A protein surface that mixes greasy side chains with positive charges poses a double problem: a binder must cover the nonpolar atoms without stranding the charges away from water. The site considered here was such a surface, a largely helical patch of a bacterial peptide methionine sulfoxide reductase, MsrA, and the binder was a 126-residue nanobody.

Target sequence: MKFVIISLLAQLALSAPVYKKAVFAGGCFWCMEPPFDKQPGVIATISGYSGGESSSATYQDVSSGLTKHIEAIEVTYDPKKVTYKKLLDIFWRQVNPTDSKGQFVDRGYHYTTAIFTTNEKEKTTAEQSKKEVQKYFKRKVITPIIPLKKFYPAEAYHQDYYKKNPIRYKFYRFNSGRDQYLNKIWN

Starting nanobody: DVQLVESGGGLVQAGGSLRLSCAASGFTEETINDYWGRQAPGKGREWVSGIDSDGSDTAYASSVKGRFTISRDNAKNTLYLQMNNLKPEDTALYYCVKEYDSEDPFGYNLDANAYWGQGTQVTVSS

Computed backbone of the complex, before any changes:
Amino acid sequence: MKFVIISLLAQLALSAPVYKKAVFAGGCFWCMEPPFDKQPGVIATISGYSGGESSSATYQDVSSGLTKHIEAIEVTYDPKKVTYKKLLDIFWRQVNPTDSKGQFVDRGYHYTTAIFTTNEKEKTTAEQSKKEVQKYFKRKVITPIIPLKKFYPAEAYHQDYYKKNPIRYKFYRFNSGRDQYLNKIWN
Amino acid sequence: DVQLVESGGGLVQAGGSLRLSCAASGFTEETINDYWGRQAPGKGREWVSGIDSDGSDTAYASSVKGRFTISRDNAKNTLYLQMNNLKPEDTALYYCVKEYDSEDPFGYNLDANAYWGQGTQVTVSS
């Protein structure tokens, strides 16, 4: 009986998925959740803040420009179903990576783009992906690739905003200029 | 055949009212959100109002809030826009848009995942 119980527990442990996390900044994090949530192999998205030194990362402090935090998303994914390279391809298709002053209608440092990396393999993959994507843009791709220090989840109100407020989200997105720009670049 | 047919446009004096209708037919997909958009001569598209499938969430452009009311009648599969206190700057081609839920991860762009009506002209004279 002890050997059967141990064998069953070992089988359950070996079947458990190992998830990875990736962090991207692409302007308004409400707009960044849906394209990742729809990707097979993405387990979850969390809207938040990263890039600054402040341990107090709130929407008011970040949006006021008092910190160097920017809006970001944390993507949890199954590496057996989706690659980090594929997540980068999704990211580039959501942003204007030539804009250093914000994204679309959203102006200010806290709406700028970045790729936050957790290891050297992510850094190398992101750098190569950035070189490859340049051919789609007439202006220089300036999105920085930055070592991730810490990701701070945003307030509950901001999570899954597009699901909770579908019309308000769509109205914001339609009037932001994001979709019009992306259609010109990629379609 | 999917069809979206707008009606109720026309010429009206400033301060007047119009009620636009959008009759929908031929849908095989489950649609989720409906919108009114407009386009004035020489200007880009403007999203005027939106409503979800049960009417519980609505939004309005700041330029029309308080003057325009979106509604839907699901039994008639018809979308409405009540426009009150019309102004010359409301002059535009008004069109309805019906968004459908797509399993395509690249189909979250409204232009690719929606049906568009041909529009009805609204002209507001001063």

All structures and effects on binding were estimates from a prediction model, and none was measured. Residues were numbered sequentially along each chain, without antibody numbering conventions.

At the start, the nanobody's Asn33 and Tyr35 in CDR1, framework Trp47, and Asp52, Asp57 and Ala59 in CDR2 gathered around the target's Ile167, Arg168, Lys170, Phe171 and Phe174. CDR3 supplied a salt bridge from Glu99 to Lys170 and several outlying contacts. Each mutant was built on the running best and compared with it. Substitutions always belonged to the nanobody, and the residues they touched to MsrA.

The first mutant was Tyr35Asn/Asp52Asn. Tyr35 had rested against Lys170 and Phe174, and Asp52 against Ile167. Predicted affinity decreased, and the starting design remained the running best. The model could not place the mutant reliably, so no new contacts could be read. Trading an aromatic ring for a small amide plausibly sacrificed nonpolar packing, although the loss of charge at 52 could also have contributed.

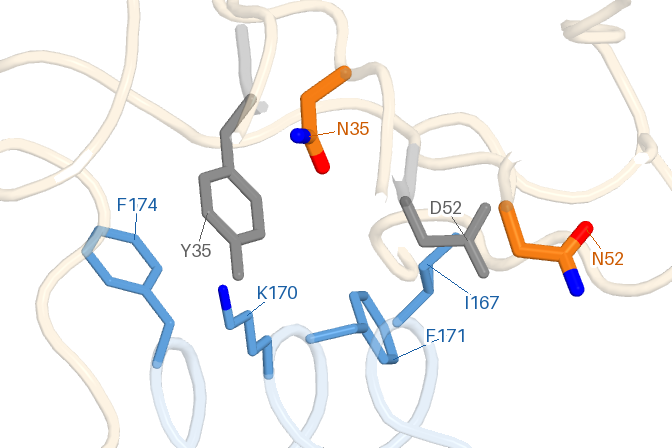
Tyr35Asn/Asp52Asn with target Ile167, Lys170, Phe171 and Phe174, with old side chains in gray, new ones in orange and target residues in blue. Here and below, any dashes link polar atoms that lie close in one sampled model; a bond that most other predictions lack is treated as absent in the text.

Ile51Leu/Asp57Met/Tyr108Trp altered both CDR2 and CDR3. Ile51 had grazed Ile167, and Tyr108 had leaned on Arg173. Asp57 had packed against Ile167, hydrogen-bonded to its backbone and formed a salt bridge with Arg168. The combination was expected to reduce affinity sharply and was set aside. No trustworthy pose emerged. Methionine could replace neither polar interaction of the aspartate well, making it a reasonable suspect among the three.

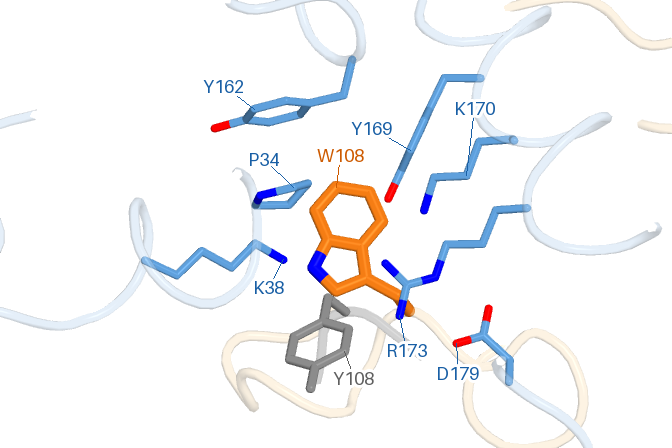
Tyr108Trp with target Pro34, Lys38, Tyr162, Tyr169, Lys170, Arg173 and Asp179.

In Ile32Thr/Asn109Ser, the CDR1 isoleucine had lacked a consistent partner, while the CDR3 asparagine had hydrogen-bonded to Asn183. Predicted affinity increased, and this mutant became the running best. Neither new residue held a steady contact, so the contacts did not explain the gain. The hydrogen bond to Asn183 appeared dispensable, as exposed bonds that compete with water often are.

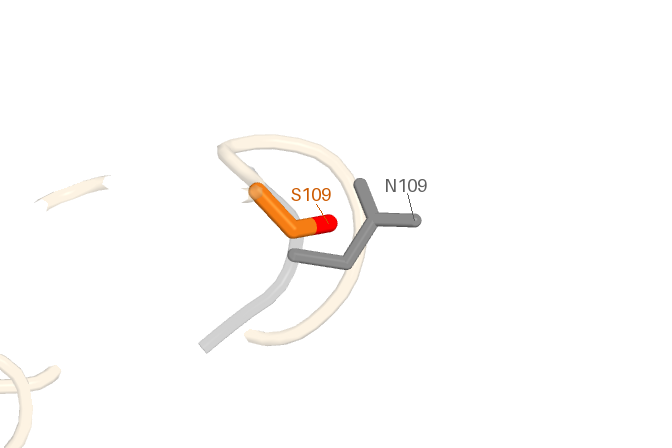
Asn109Ser, with the old binder overlaid on the new pose and no target residue near enough to be drawn.

Asp52Thr/Asp104Gly/Ala114Lys replaced the aspartate beside Ile167 and two CDR3 residues without regular target contacts. These substitutions were expected to enhance affinity, and all three were carried forward. Thr52 packed on Pro166 as well as Ile167, and the backbone of Gly104 hydrogen-bonded to Lys170. The nanobody's Phe106 moved from Pro34 and Lys38 to Lys170, while its Leu110 lost Phe174. A neutral, methyl-bearing threonine probably suited two nonpolar neighbors better than a carboxylate, and glycine may have let the loop rearrange, but their contributions were not separated.

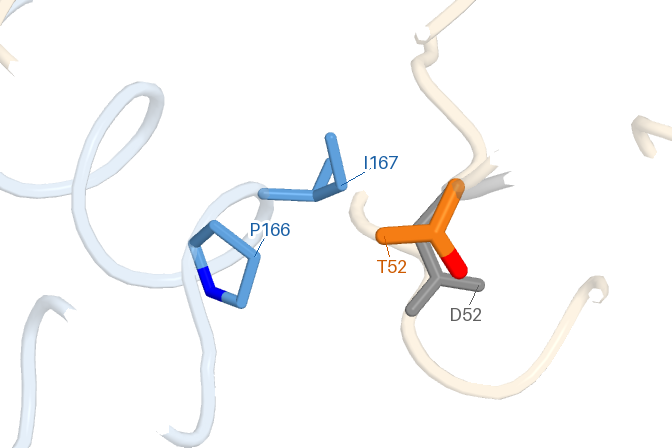
Asp52Thr with target Pro166 and Ile167.

Tyr35Trp/Ala59Trp enlarged two central side chains. Tyr35 now lay against Ile167, Lys170 and Phe171, and Ala59 against Ile167, Arg168 and Phe171. A large decrease in predicted affinity followed, leaving the running best unchanged. The complex could not be modelled with confidence. Two indole rings may simply have been too bulky, especially where a single methyl group had already reached three target residues.

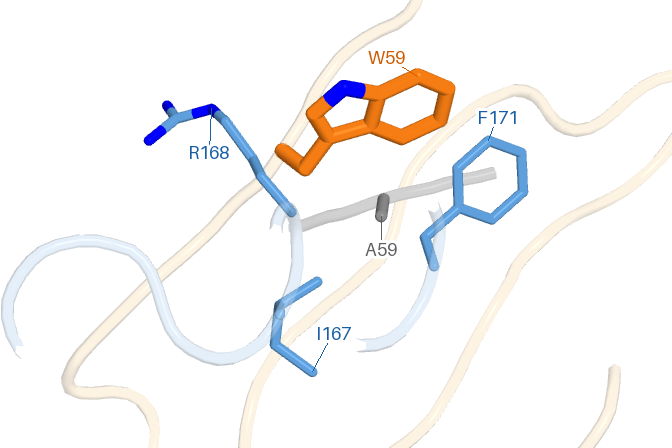
Ala59Trp with target Ile167, Arg168 and Phe171.

Glu29Phe/Gly107Ser changed one residue in CDR1 and one in CDR3, neither of which had engaged the target steadily. Predicted affinity increased, and both substitutions were kept. Phe29 found no lasting partner, and Ser107 only brushed Lys170. So little contact hardly accounted for the result; an effect on loop shape was possible, since serine permits fewer backbone conformations than glycine.

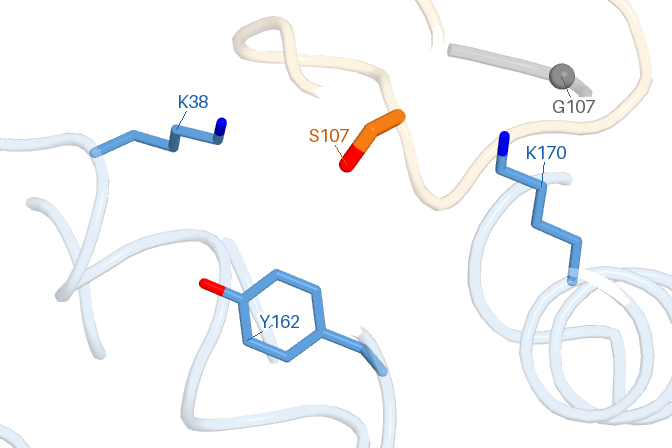
Gly107Ser, with the old binder overlaid on the new pose, near target Lys38, Tyr162 and Lys170.

Next came Thr58Val/Tyr108Arg. Thr58 in CDR2 had made only glancing contact with Ile167 and Arg168, whereas Tyr108 had by then settled against Pro34 and Tyr169. The pair was expected to reduce affinity and was not retained. Val58 kept the same light contacts, Arg108 had no stable partner, and the nanobody's Pro105 picked up Asp179. Lost aromatic packing, or an added positive charge near a basic patch, could have been responsible, though the valine could not be cleared.

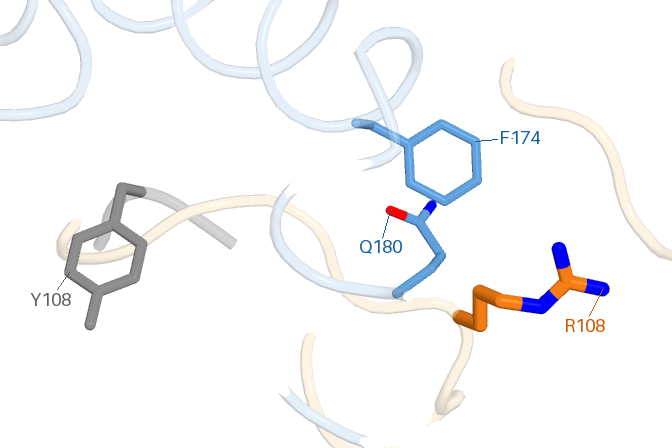
Tyr108Arg, with the old binder overlaid on the new pose, near target Phe174 and Gln180.

In Thr31Ile/Ser102Thr, the CDR1 threonine had made no regular contact and the CDR3 serine had just reached Lys170. This pair was expected to enhance affinity, and it joined the running best. Neither replacement touched the target consistently, so the contacts left the improvement unexplained.

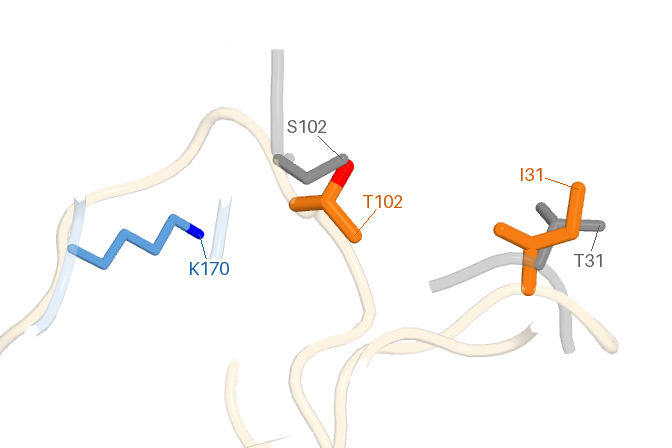
Ser102Thr and Thr31Ile, with target Lys170.

Asp57Tyr/Tyr108Val was tested on that background. Asp57 now packed along Asn165, Pro166, Ile167 and Arg168, hydrogen-bonded to the backbone of the latter two, and retained its salt bridge with Arg168. Tyr108 no longer had a steady partner. Predicted affinity decreased steeply, and the mutant was discarded. Its placement was uncertain. A compact carboxylate is well suited to accepting hydrogen bonds from backbone amides at the start of a helix, and a tyrosine ring probably could not reproduce that geometry.

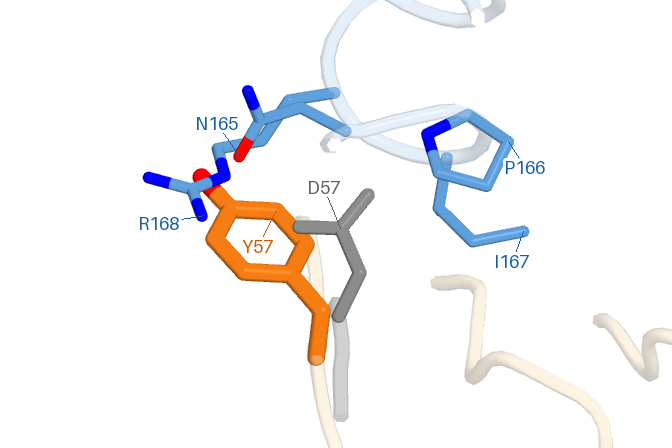
Asp57Tyr, overlaid on the earlier design's pose, with target Asn165, Pro166, Ile167 and Arg168.

Ile51Tyr/Glu99Arg replaced a residue in marginal contact with Ile167 and the glutamate paired with Lys170. The model expected a severe reduction in affinity, so the running best stood. No dependable pose was available. Charge reversal would have turned attraction to Lys170 into repulsion, although tyrosine at 51 might also have disturbed the nanobody's own packing.

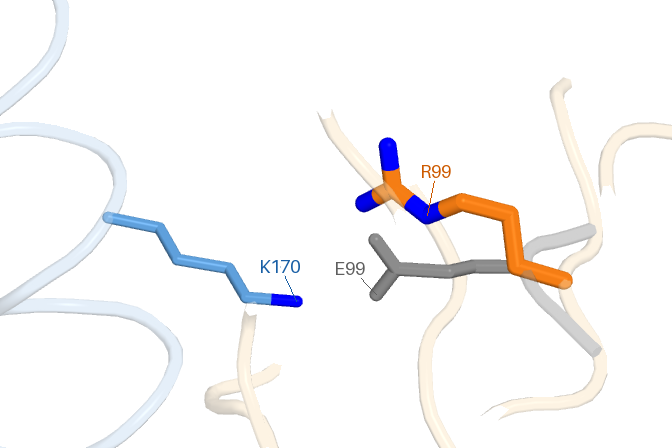
Glu99Arg, overlaid on the earlier design's pose, with target Lys170.

Ile51Asn/Ala59Met revisited two CDR2 positions: Ile51 at the fringe of Ile167, and Ala59 nestled among Ile167, Arg168 and Phe171. Predicted affinity decreased greatly, and neither substitution was adopted. The model gave no convincing arrangement of the complex. Methionine may have crowded the space at 59, or asparagine may have weakened the support of CDR2, since position 51 usually points into an antibody domain.

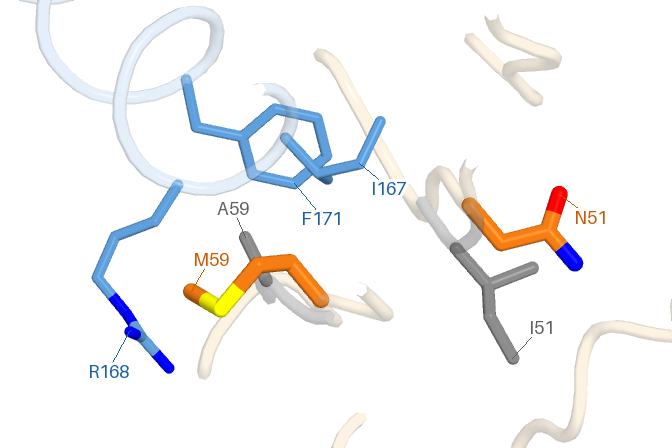
Ala59Met and Ile51Asn with target Ile167, Arg168 and Phe171.

Asp57Asn/Phe106Tyr changed the aspartate that spanned Asn165 to Arg168 and a CDR3 phenylalanine that now lacked steady contacts. Predicted affinity was essentially unchanged, and the running best stayed in place. The pose shifted. Asn57 kept Pro166 and the hydrogen bond to the Ile167 backbone but lost the salt bridge, while Tyr106 hydrogen-bonded to Lys86 and packed against Lys86, Ile90 and Arg93. Elsewhere, Tyr35 gained Lys170 and Phe174, Glu99 packed on Lys170, and Ala59 lost Phe171. Asparagine's similar shape may have preserved enough of the backbone recognition, or the new contacts may have offset a real loss.

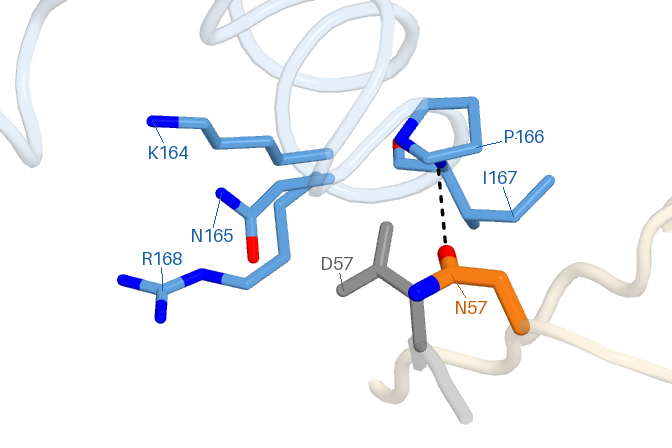
Asp57Asn with target Lys164, Asn165, Pro166, Ile167 and Arg168.

Tyr35Ser/Tyr108Met removed two rings, the first packed against Ile167 and Phe171, the second without a regular partner. This mutant was expected to reduce affinity substantially and went no further. It could not be positioned with confidence. As with asparagine earlier, a small polar residue at 35 probably left the nonpolar patch poorly covered.

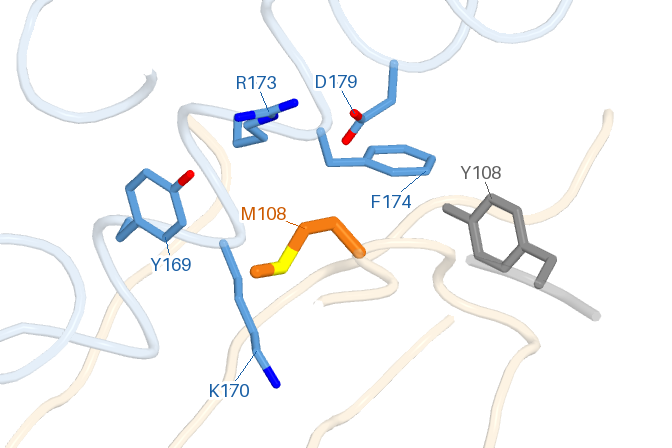
Tyr108Met, overlaid on the earlier design's pose, with target Tyr169, Lys170, Arg173, Phe174 and Asp179.

Tyr35Trp/Ala59Glu altered two residues that shared Ile167 and Phe171, with Ala59 also touching Arg168. Predicted affinity decreased by a wide margin, and the running best was retained. In a shifted pose, Trp35 reached Ile167, Lys170, Phe171 and Phe174, while Glu59 kept the alanine's neighbors and formed a salt bridge with Arg168. Tyr108 gained Asp179, but Asp57 stopped packing on Arg168. Added contacts thus did not guarantee improvement: the larger side chains may have displaced a better fit, and a carboxylate beside Ile167 and Phe171 may have been costly to strip of water.

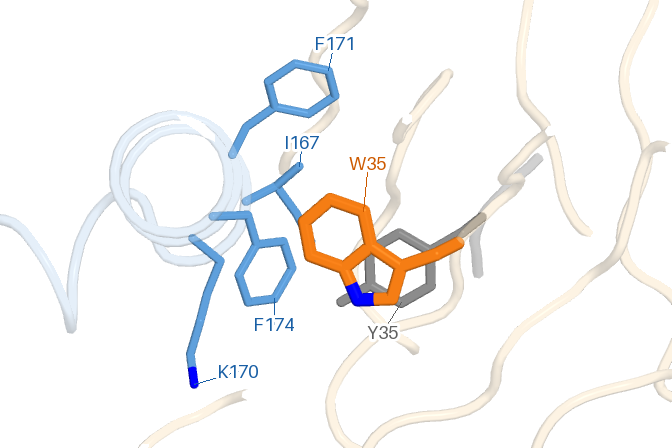
Tyr35Trp with target Ile167, Lys170, Phe171 and Phe174.

Asp57Ser/Gly104Ser replaced the aspartate bonded to Ile167 and Arg168, along with a glycine whose earlier contact was no longer steady. The expected reduction in affinity was large, and the mutant was dropped. No reliable pose resulted. Serine was perhaps too short to take over the hydrogen bonds at 57, and a side chain at 104 may have restricted CDR3.

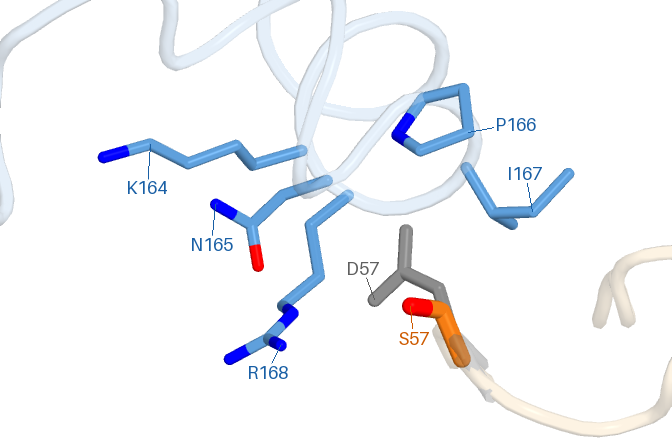
Asp57Ser, overlaid on the earlier design's pose, with target Lys164, Asn165, Pro166, Ile167 and Arg168.

The overall best design therefore carried Glu29Phe/Thr31Ile/Ile32Thr/Asp52Thr/Ser102Thr/Asp104Gly/Gly107Ser/Asn109Ser/Ala114Lys. Its predicted affinity was far higher than that of the starting nanobody, and its interface was modelled with confidence.

Best design: DVQLVESGGGLVQAGGSLRLSCAASGFTFEITNDYWGRQAPGKGREWVSGITSDGSDTAYASSVKGRFTISRDNAKNTLYLQMNNLKPEDTALYYCVKEYDTEGPFSYSLDANKYWGQGTQVTVSS

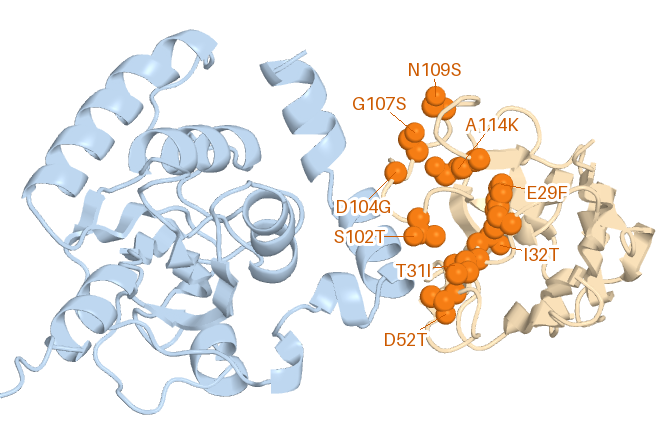
The whole final complex, with the target in pale blue, the binder in pale orange and side chains that differ from the start as orange spheres.

Because substitutions always came in groups, the preferences at single positions remained inferences. The predictions favored a close-fitting cover for the target's Pro166, Ile167, Phe171 and Phe174, provided by the nanobody's Asn33, Tyr35, Trp47, Thr52 and Ala59. That meant a tyrosine-sized ring at 35, the framework tryptophan at 47, threonine at 52 and a very small side chain at 59. Around this core they favored Glu99 opposite Lys170 and a short hydrogen-bond acceptor at 57 facing the backbone of Ile167 and Arg168. Aspartate there added a salt bridge, while asparagine was tolerated alongside Tyr106.

The predictions disfavored mutants that shrank or enlarged Tyr35, added bulk at 59, put methionine, tyrosine or serine at 57, or reversed the charge at 99. Mutants replacing Ile51 or Tyr108 also fared poorly, although neither residue held a firm target contact in the best design. The favored changes lay mostly in the surrounding loops, where the contacts seldom explained them, and left the central side chains largely intact.